# Side-chain swaps at a nanobody interface with an anti-anti-sigma factor

The nanobody covered a mostly helical surface of its target, an anti-anti-sigma factor from *Methanobacterium*. Helical segments from the middle and the later part of the chain met there, setting leucine, isoleucine, valine and phenylalanine side chains among serines and an arginine.

The target sequence, possibly a single domain of the protein, was: MKITEKIDDNICKLFLDGKLHAYHSIELEKCVNRVIHSGCTCLLLNFKGVDYISSSGLRVVLSSLKQLKKSGGKMVLSNLHPYVMEVFEISGFKQIFEIYGSEEEALKSFEV

The starting binder, a nanobody of 126 residues, was: QVQLQESGGGLVMTGGSLRLSCAVSGRTDDIFIVAWFRQAPGKEREFVSGMNWFVDYTYSADSVKDRFTISRDKTKNTVYLQMNSLKPEDTAVYYCAAAEEFPADRYREPSGYDYWGQGTQVTVSS

In silico complex, binder last:
């Protein structure tokens, strides 16, 4: 899995590309920790490149949300493929995340 | 390795209540979902109720959703099945099961689960 970062002030975007397995979940966790410590208060996880997610992947996404909430920040998800969205729905994870169809919609959620 | 131990089964009159317990031990960080199944004599195991280990999200079979409630004591790693308004057709061996990977559309199927308890008998008499 490849993770691309784009940081604009307090807004961070992580573009995930590949399969979110146990090994790649460690990489995501490290990225999230780094952007939080760099001052990120608004985090977007863009799932456009994600075609598979395991239970370990779901756990890391949940852990990332909890870490960001502890620091007073906000995390949203975007561009989930239909299969990945179905996994979120059936697992009960959909109800705890803010999920948007596009990056544009997700970024608007950071505007107050 | 994960171990599951059911308790709380027994004999009860129609209309009565029982609470089943499933003690979850071992590598509990590896579990994603815990569920109850039941098997009546001469029938296949059927899904009763389940819950996501991480997000307090629950699933129930339509036949029991108004009478049975699944819950968890996070401090004891114990899952409960509260069974109210019991009927003779609820007579079965009740099994606790757990899966490391979320079984997705197979969460209602025994094949979706990696670990099983030995079962506890529930008998509902008229």
């Amino acid at each position: 899995m490849k993770i691309t970062e784009k940081i604009d002030d307090n807004i961070c975007k992580l573009f995930l590309d590949g399969k979110l397995h146990a090994y790649h979940s460690i990489e995501l966790e490290k990225c999230v920790n780094r952007v939080i410590h760099s001052g990120c208060t608004c985090l977007l996880l863009n799932f456009k490149g994600v075609d598979y997610i395991s239970s370990s992947g779901l756990r890391v996404v949940l852990s990332s949300l909890k870490q960001l909430k502890k620091s007073g920040g906000k995390m949203v998800l975007s561009n989930l493929h239909p299969y990945v969205m179905e996994v979120f729905e059936i697992s009960g994870f959909k109800q705890i995340f803010e999920i948007y169809g596009s990056e544009e919609e997700a970024l608007k959620s950071f505007e107050v | 390795q994960v171990q599951l131990q059911e308790s709380g089964g027994g004999l009860v009159m129609t209309g009565g209540s029982l609470r089943l317990s499933c003690a979850v031990s071992g590598r509990t960080d590896d579990i994603f979902i815990v569920a109850w199944f039941r098997q009546a004599p001469g029938k296949e195991r059927e899904f009763v109720s389940g819950m996501n280990w991480f997000v307090d999200y629950t699933y129930s079979a339509d036949s029991v959703k108004d009478r049975f409630t699944i819950s968890r004591d996070k401090t004891k790693n114990t899952v409960y099945l509260q069974m109210n308004s019991l009927k003779p057709e609820d007579t079965a061996v009740y099994y606790c099961a757990a899966a490391e990977e979320f079984p997705a559309d197979r969460y209602r199927e025994p094949s979706g689960y990696d670990y099983w308890g030995q079962g506890t008998q529930v008998t509902v008499s008229s």

Residues were numbered sequentially along each chain, not by an antibody scheme. No experimental measurements were involved, and both the structures and the binding effects were computational predictions.

On the target, one side of the site held Ser55, Leu58, Arg59 and Leu62, while the other ran from Tyr83 to Ile96. All three of the binder's complementarity-determining loops (CDR1, CDR2 and CDR3) reached this surface in the starting model. A script chose the swaps, and each mutant was built on and compared with the current lead, meaning the best design up to that point.

## The loops facing target Phe93 and Ser55

On a first look, the CDR2 swap V55Y seemed to hurt predicted binding. Binder Val55 had rested against target Phe93, whereas the tyrosine mutant could not be placed with confidence. A large phenolic ring may have been hard to accommodate where a compact aliphatic group had sat, although no reliable geometry was available to confirm this. Valine was retained.

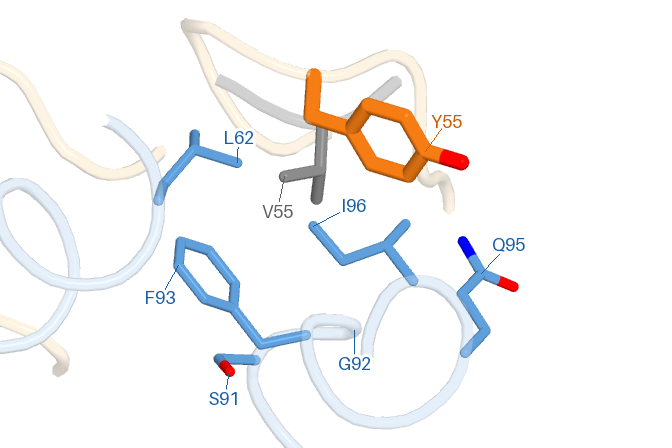
V55Y laid onto the earlier design's pose, with the old side chain in gray, the new one in orange and target residues, including Leu62, Phe93 and Ile96, in blue. Each close-up shows one of several predicted models, with close polar atoms joined by dashes; the discussion ignores those that don't recur across predictions.

When E101D was evaluated in CDR3, the mutant was predicted to bind more weakly than the current lead. Binder Glu101 had formed hydrogen bonds with the backbone and side chain of target Ser55, and the aspartate version gave no dependable pose. Aspartate preserved the charge but was shorter by a methylene group, which suggested that reach mattered here. The swap was dropped.

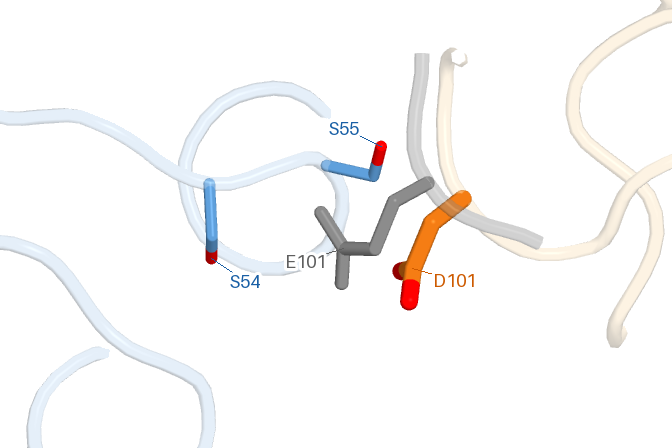
E101D beside target Ser54 and Ser55.

Following F32W in CDR1, the binder was expected to hold the target far more weakly. Binder Phe32 had spanned both sides of the site, touching target Ser55, Leu58, Ser91 and Phe93. With tryptophan, the modelled arrangement was too uncertain to interpret. The larger indole plausibly did not fit a space bordered by so many neighbours, and the starting design remained the current lead.

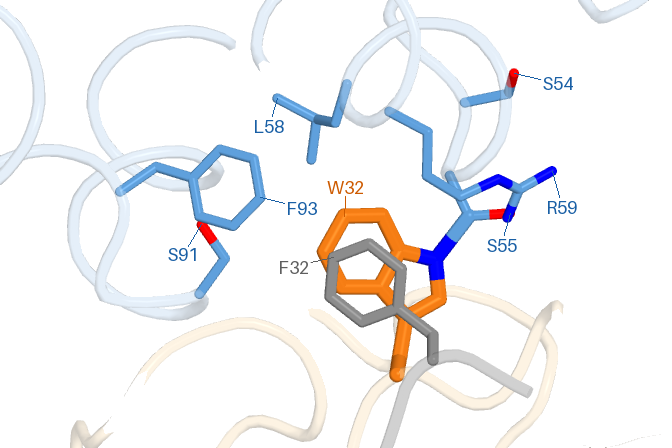
F32W among target Ser55, Leu58, Arg59, Ser91 and Phe93.

## CDR3 near target Ile90

As a result of A104P, predicted affinity for the target rose. Binder Ala104 had only grazed target Ile90, but proline settled against it. The proline ring offered more nonpolar surface to the isoleucine and also restricted the backbone, so the gain could have come from packing, from a better-ordered loop, or from both. This mutant became the current lead.

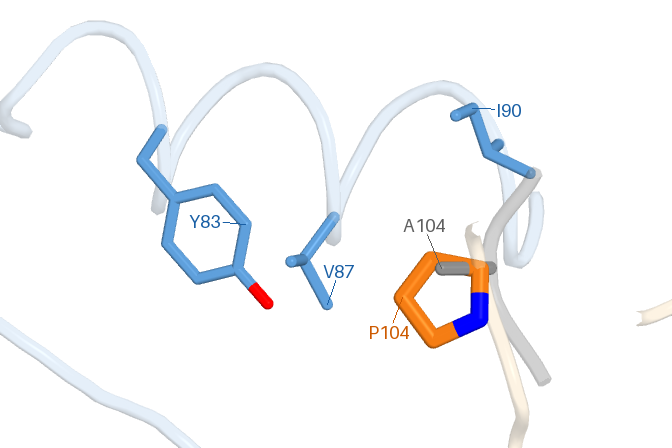
A104P with target Tyr83, Val87 and Ile90.

Relative to the current lead, P103S made the modelled interaction stronger. Neither proline nor serine at binder position 103 kept a persistent contact with the target, so the contacts did not explain the result. One possibility was that removing the first of two consecutive prolines let CDR3 adopt a more comfortable shape. P103S was carried forward together with A104P.

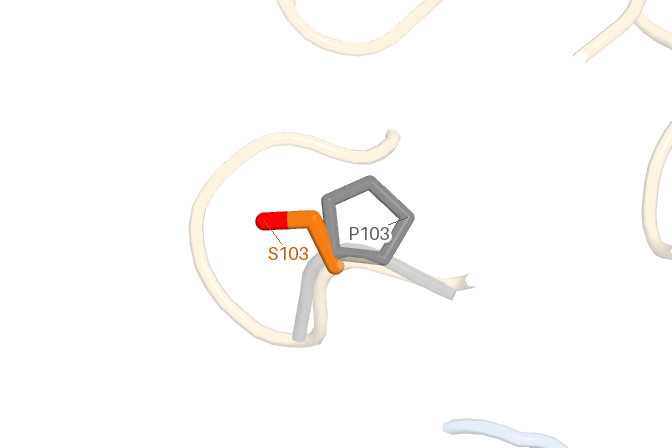
P103S, with no target residue near enough to be drawn.

## Around target Arg59 and Leu58

At a glance, D29S in CDR1 appeared neutral for predicted binding. Binder Asp29 had used its backbone to form a hydrogen bond with target Arg59, and serine did the same. A main-chain contact need not depend on the side chain, which probably explained why losing a negative charge near an arginine mattered so little. The swap was not adopted.

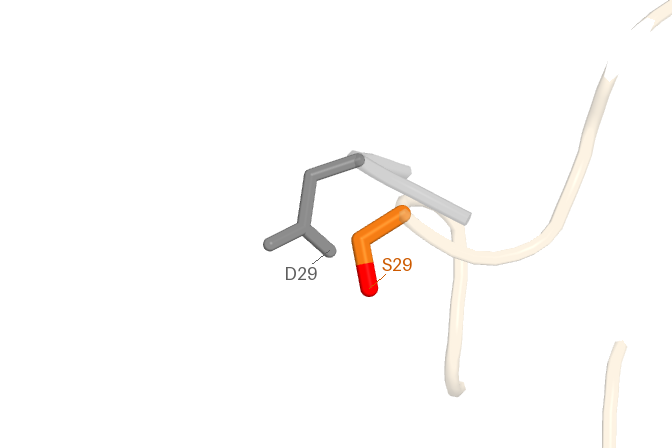
D29S, with no target residue within drawing range.

Evaluation of F32L gave a mutant computed to bind more weakly than the current lead. Binder Phe32 had lain against target Ser55, Leu58, Arg59, Ser91 and Phe93, of which leucine kept only Leu58 and Phe93. Hydrogen bonds from binder Tyr59 to the backbone of target Ile90 and Ser91 disappeared, as did that from binder Glu101 to the backbone of target Ser55.

New contacts elsewhere, including a salt bridge between binder Asp30 and target Arg59, did not make up the difference. Taken with the tryptophan result, this implied that the position called for the size and flat shape of a phenyl ring as well as hydrophobicity. Phenylalanine stayed.

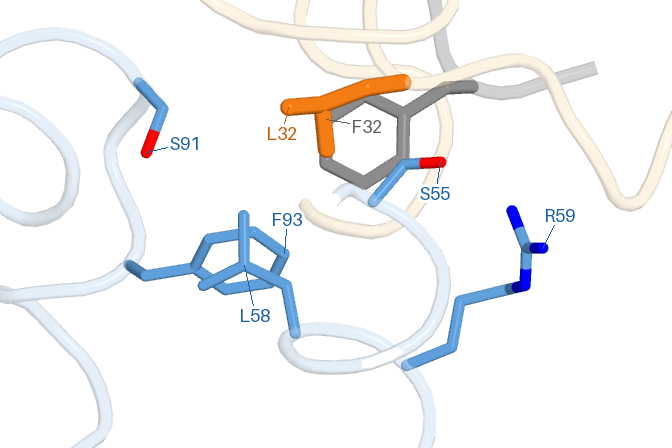
F32L among target Ser55, Leu58, Arg59, Ser91 and Phe93.

Following E100Y in CDR3, the binder was predicted to bind about as strongly as before. Binder Glu100 had made only glancing contact with target Ser55 and Arg59. Tyr100 formed a hydrogen bond to that arginine through its backbone, while binder Asp29 lost its own backbone bond to the same residue. The changes may simply have cancelled, and the current lead kept its glutamate.

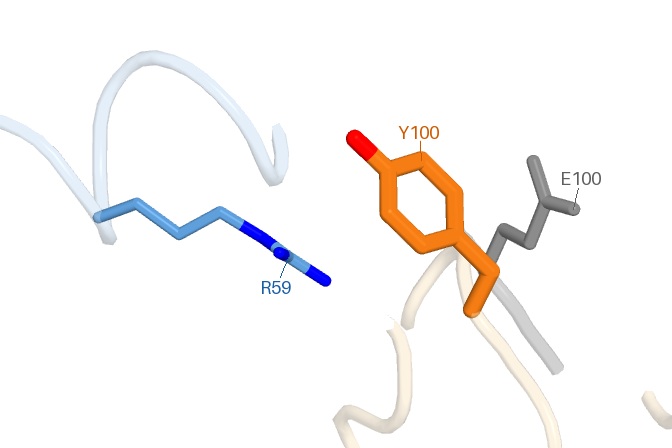
E100Y beside target Arg59.

## CDR2 between target Leu62 and Ser91

As a result of F54L, the binder gained predicted affinity. Binder Phe54 had leaned on target Arg59 alone, whereas leucine also reached target Leu62 and Phe93. The adjacent binder Val55 acquired contacts with target Leu62 and Ile96, although binder Glu101 gave up its hydrogen bond to the backbone of target Ser55.

The smaller, branched side chain appeared to let CDR2 sit more closely on the nonpolar patch. The same phenylalanine-to-leucine exchange had been unfavourable at binder position 32, a reminder that the value of a swap depended on its surroundings. F54L joined the current lead.

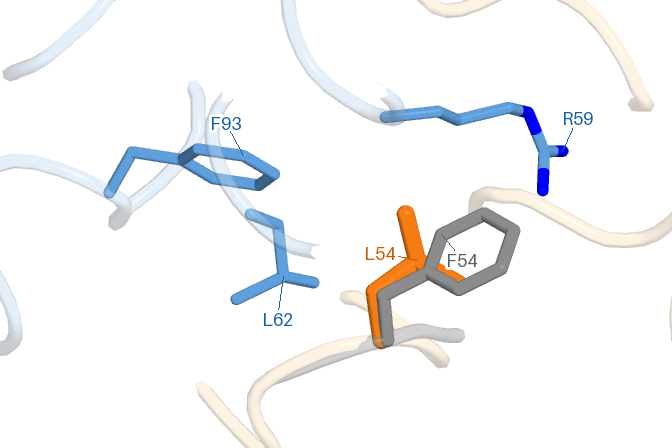
F54L with target Arg59, Leu62 and Phe93.

Compared with the current lead, N52S made the computed interaction far weaker. Both asparagine and serine at binder position 52 formed a hydrogen bond with the backbone of target Ser91, so the visible differences lay elsewhere. Binder Val55 lost its contacts with target Leu62 and Ile96, and binder Tyr59 lost its bond to the backbone of target Ser91. In CDR3, Glu100 gained a backbone bond to target Ser55 and Pro104 met target Tyr83.

The shorter serine may have preserved its hydrogen bond only by drawing CDR2 away from its preferred seat. Asparagine was kept.

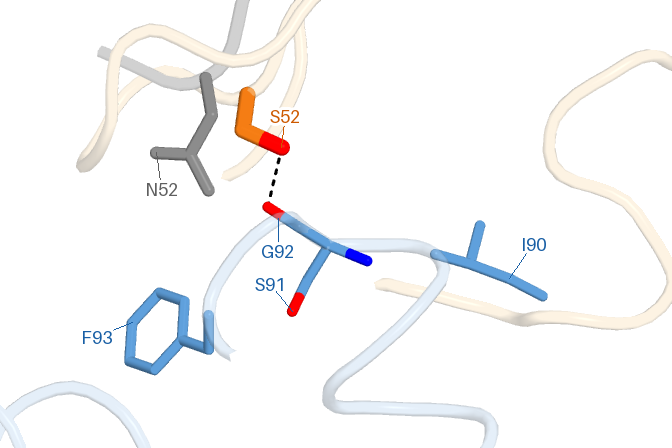
N52S next to target Ile90, Ser91, Gly92 and Phe93.

## CDR1 and the neighbours of target Arg59

An initial look at I33L suggested that it helped predicted binding. Neither residue at binder position 33 was in lasting contact with the target. Elsewhere, binder Tyr57 came to rest on target Ser91 and binder Glu101 on target Ser55. Binder Leu54 lost its contact with target Phe93, and hydrogen bonds lapsed between binder Asp29 and target Arg59 and between binder Tyr59 and target Ile90.

This mixed exchange offered no clear explanation, although altered packing within the nanobody might have repositioned its loops. I33L was carried forward.

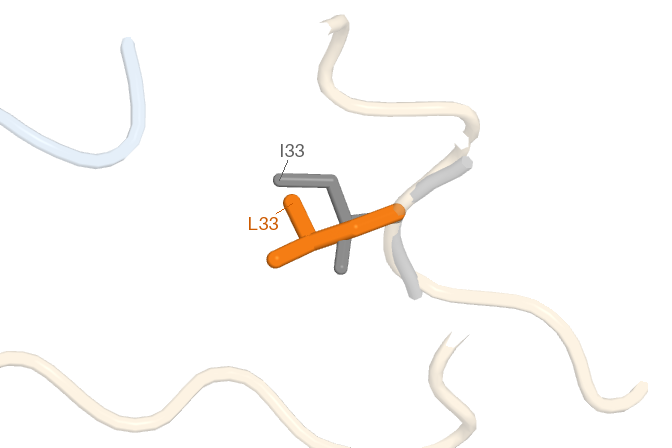
I33L, with no target residue close enough to appear.

D29S was evaluated again in this background, and the mutant was predicted to bind about as strongly as the current lead. Binder Asp29 now only brushed target Arg59, as did the serine replacing it. The agreement between the two backgrounds suggested that this side chain contributed little to the interface. Aspartate was left in place.

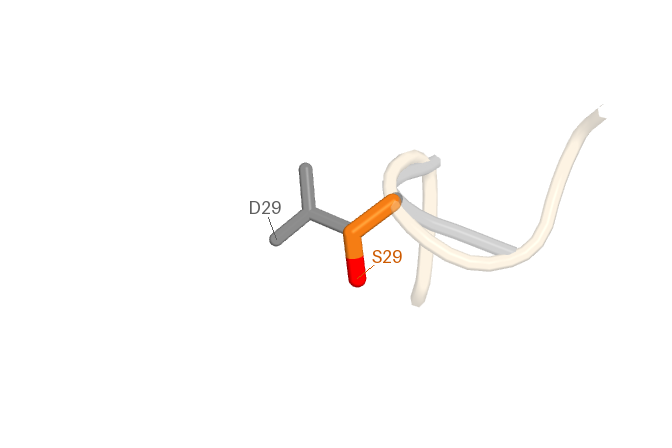
D29S in close-up, with no target residue near enough to show.

After L54E, the binder was expected to bind the target far more weakly. Binder Leu54 had packed against target Arg59 and Leu62, and glutamate replaced that packing with a salt bridge to the arginine. Binder Ile31 gained a backbone hydrogen bond to the same arginine, while binder Glu101 lost its packing against target Ser55.

Pairing opposite charges apparently did not repay the loss of nonpolar contact and the cost of drawing a carboxylate out of water near a leucine. Of the three residues examined at this position, the predictions favoured the compact hydrophobic one, and Leu54 stayed.

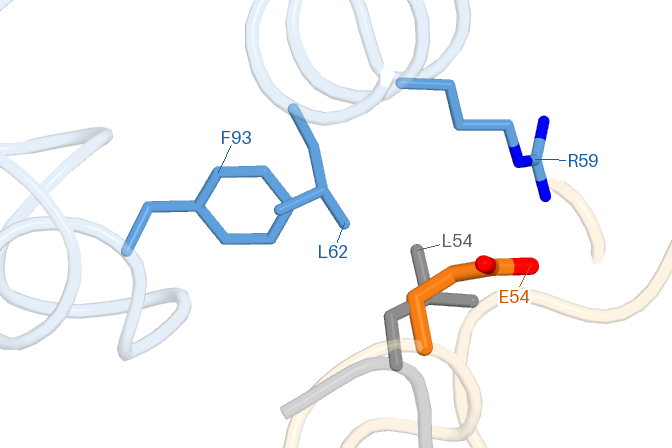
L54E with target Arg59, Leu62 and Phe93.

As a result of F32L, now made on the updated lead, a large amount of predicted affinity was lost. Binder Phe32 had contacted target Ser55, Leu58, Arg59 and Phe93, but leucine reached only Phe93. The penalty was greater than before, perhaps because contact with target Leu58 was also lost and no new contacts arose elsewhere. The swap was again discarded.

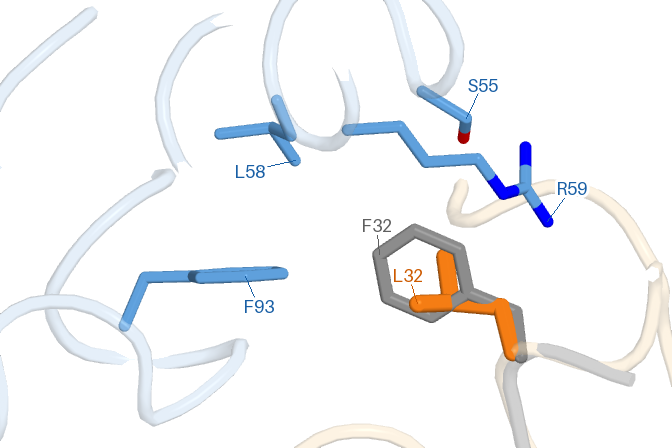
F32L with target Ser55, Leu58, Arg59 and Phe93.

## The target surface from Tyr83 to Gln95

Relative to the current lead, Y107W in CDR3 weakened the predicted interaction. Binder Tyr107 had rested on target Ile90, which the bulkier tryptophan scarcely reached. Binder Tyr59 regained its packing against that isoleucine and its hydrogen bonds to the backbone of target Ile90 and Ser91, while binder Tyr57 lost contact with target Ser91. The larger ring seemed to rearrange this part of the interface without fitting well itself, and tyrosine was retained.

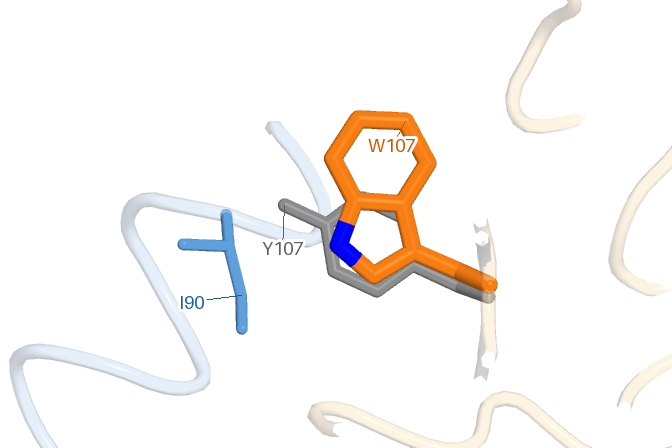
Y107W beside target Ile90.

On brief inspection, Y57F in CDR2 seemed to leave predicted binding about the same. Phenylalanine lay against target Ser91, Gly92 and Gln95 just as binder Tyr57 had. The aromatic ring therefore appeared to supply the useful contact, with little owed to the hydroxyl group. The current lead was unchanged.

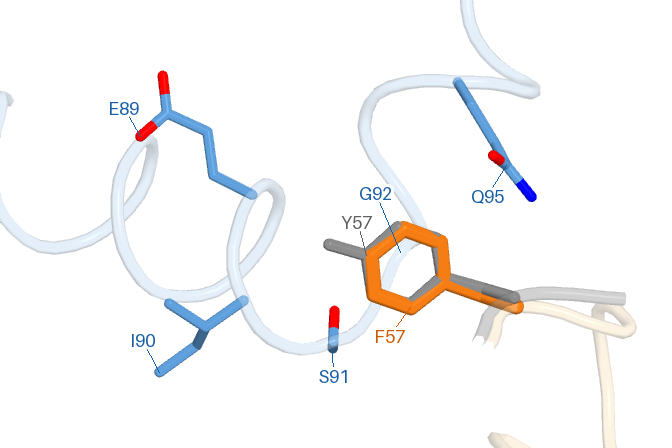
Y57F with target Ser91, Gly92, Gln95 and their neighbours.

When F102Y was evaluated, this CDR3 mutant was computed to bind far more weakly than the current lead. Binder Phe102 had packed against target Val87, Ile90 and Ser91 while its backbone formed a hydrogen bond with target Ser55. Tyrosine kept most of these contacts and added a hydrogen bond to the backbone of target Ile90, but it lost target Val87. Nearby, binder Glu101 traded packing for a hydrogen bond at target Ser55, and binder Pro104 pressed on target Ile90.

Satisfying the new hydroxyl may have displaced the ring from a snug nonpolar position. A group that had made little difference at binder position 57 was thus costly here, and Phe102 was kept.

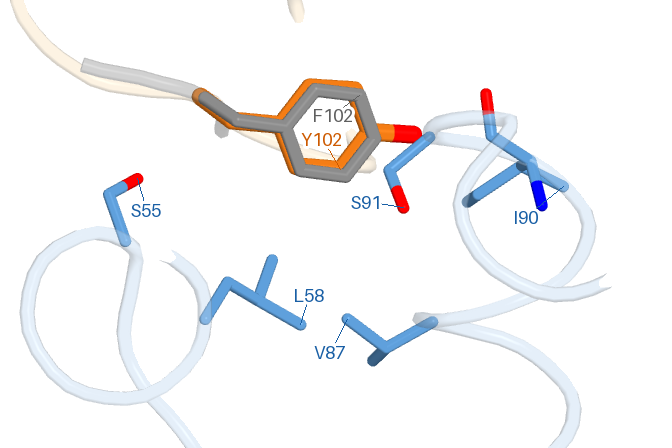
F102Y among target Ser55, Leu58, Val87, Ile90 and Ser91.

Following P104G, the binder was predicted to bind far more weakly. In the current lead, binder Pro104 only skimmed target Tyr83, Val87 and Ile90, and glycine kept just a faint contact with Ile90. Elsewhere in CDR3, the backbone hydrogen bonds from Glu100 to target Arg59 and from Phe102 to target Ser55 were lost. In CDR1, Asp29 and Ile31 gained backbone bonds to target Arg59, and Phe32 shifted from that arginine to target Ser91.

So large an effect from so lightly engaged a residue pointed to loop conformation. Flexible glycine may have loosened a shape that proline supported, a reading consistent with the earlier gain over alanine. Proline was retained.

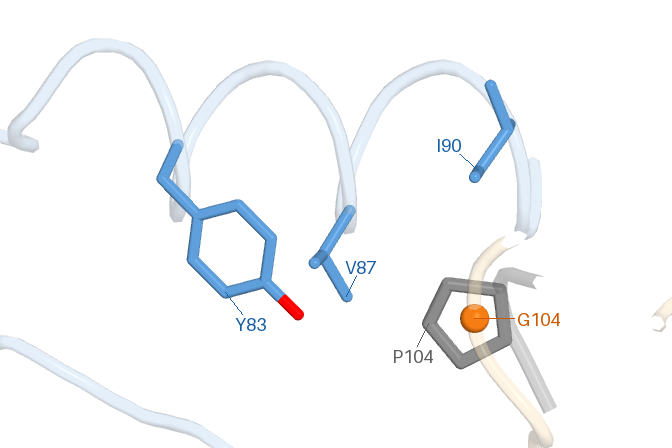
P104G with target Tyr83, Val87 and Ile90.

## The interface as a whole

The best design overall carried I33L/F54L/P103S/A104P. It was predicted to bind far better than the starting nanobody, and its interface was modelled with confidence.

Its sequence was: QVQLQESGGGLVMTGGSLRLSCAVSGRTDDIFLVAWFRQAPGKEREFVSGMNWLVDYTYSADSVKDRFTISRDKTKNTVYLQMNSLKPEDTAVYYCAAAEEFSPDRYREPSGYDYWGQGTQVTVSS

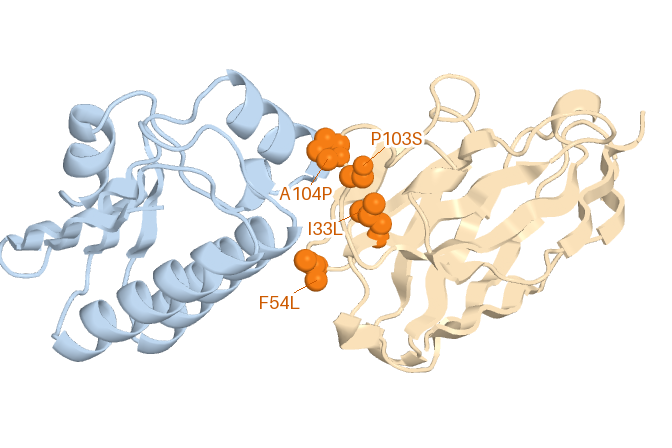
The whole final complex, with the target in pale blue, the binder in pale orange and the side chains changed by I33L/F54L/P103S/A104P as orange spheres.

The predictions favoured closely fitted nonpolar side chains at the centre of this interface. On the binder, these were phenylalanine at position 32, against target Leu58 and Phe93, and phenylalanine at 102, against target Val87 and Ile90. Compact aliphatic residues at 54 and 55 covered target Arg59, Leu62, Phe93 and Ile96. Tyrosine was preferred to tryptophan at binder position 107, while either tyrosine or phenylalanine served at 57.

Among the binder's polar residues, the predictions favoured asparagine at 52, bonded to the backbone of target Ser91, and glutamate over aspartate at 101, beside target Ser55. They also favoured Leu33, Ser103 and Pro104, binder residues with little or no direct contact that probably acted through loop shape. Binder positions 29 and 100 tolerated the swaps tried.

The binder changes to avoid, according to the models, were larger rings at 32, 55 and 107, smaller side chains at 32, 52 and 101, a carboxylate at 54, a ring hydroxyl at 102 and glycine at 104. At positions 54 and 102 in particular, the predictions favoured keeping well-fitted nonpolar packing over exchanging it for a salt bridge or an extra hydrogen bond.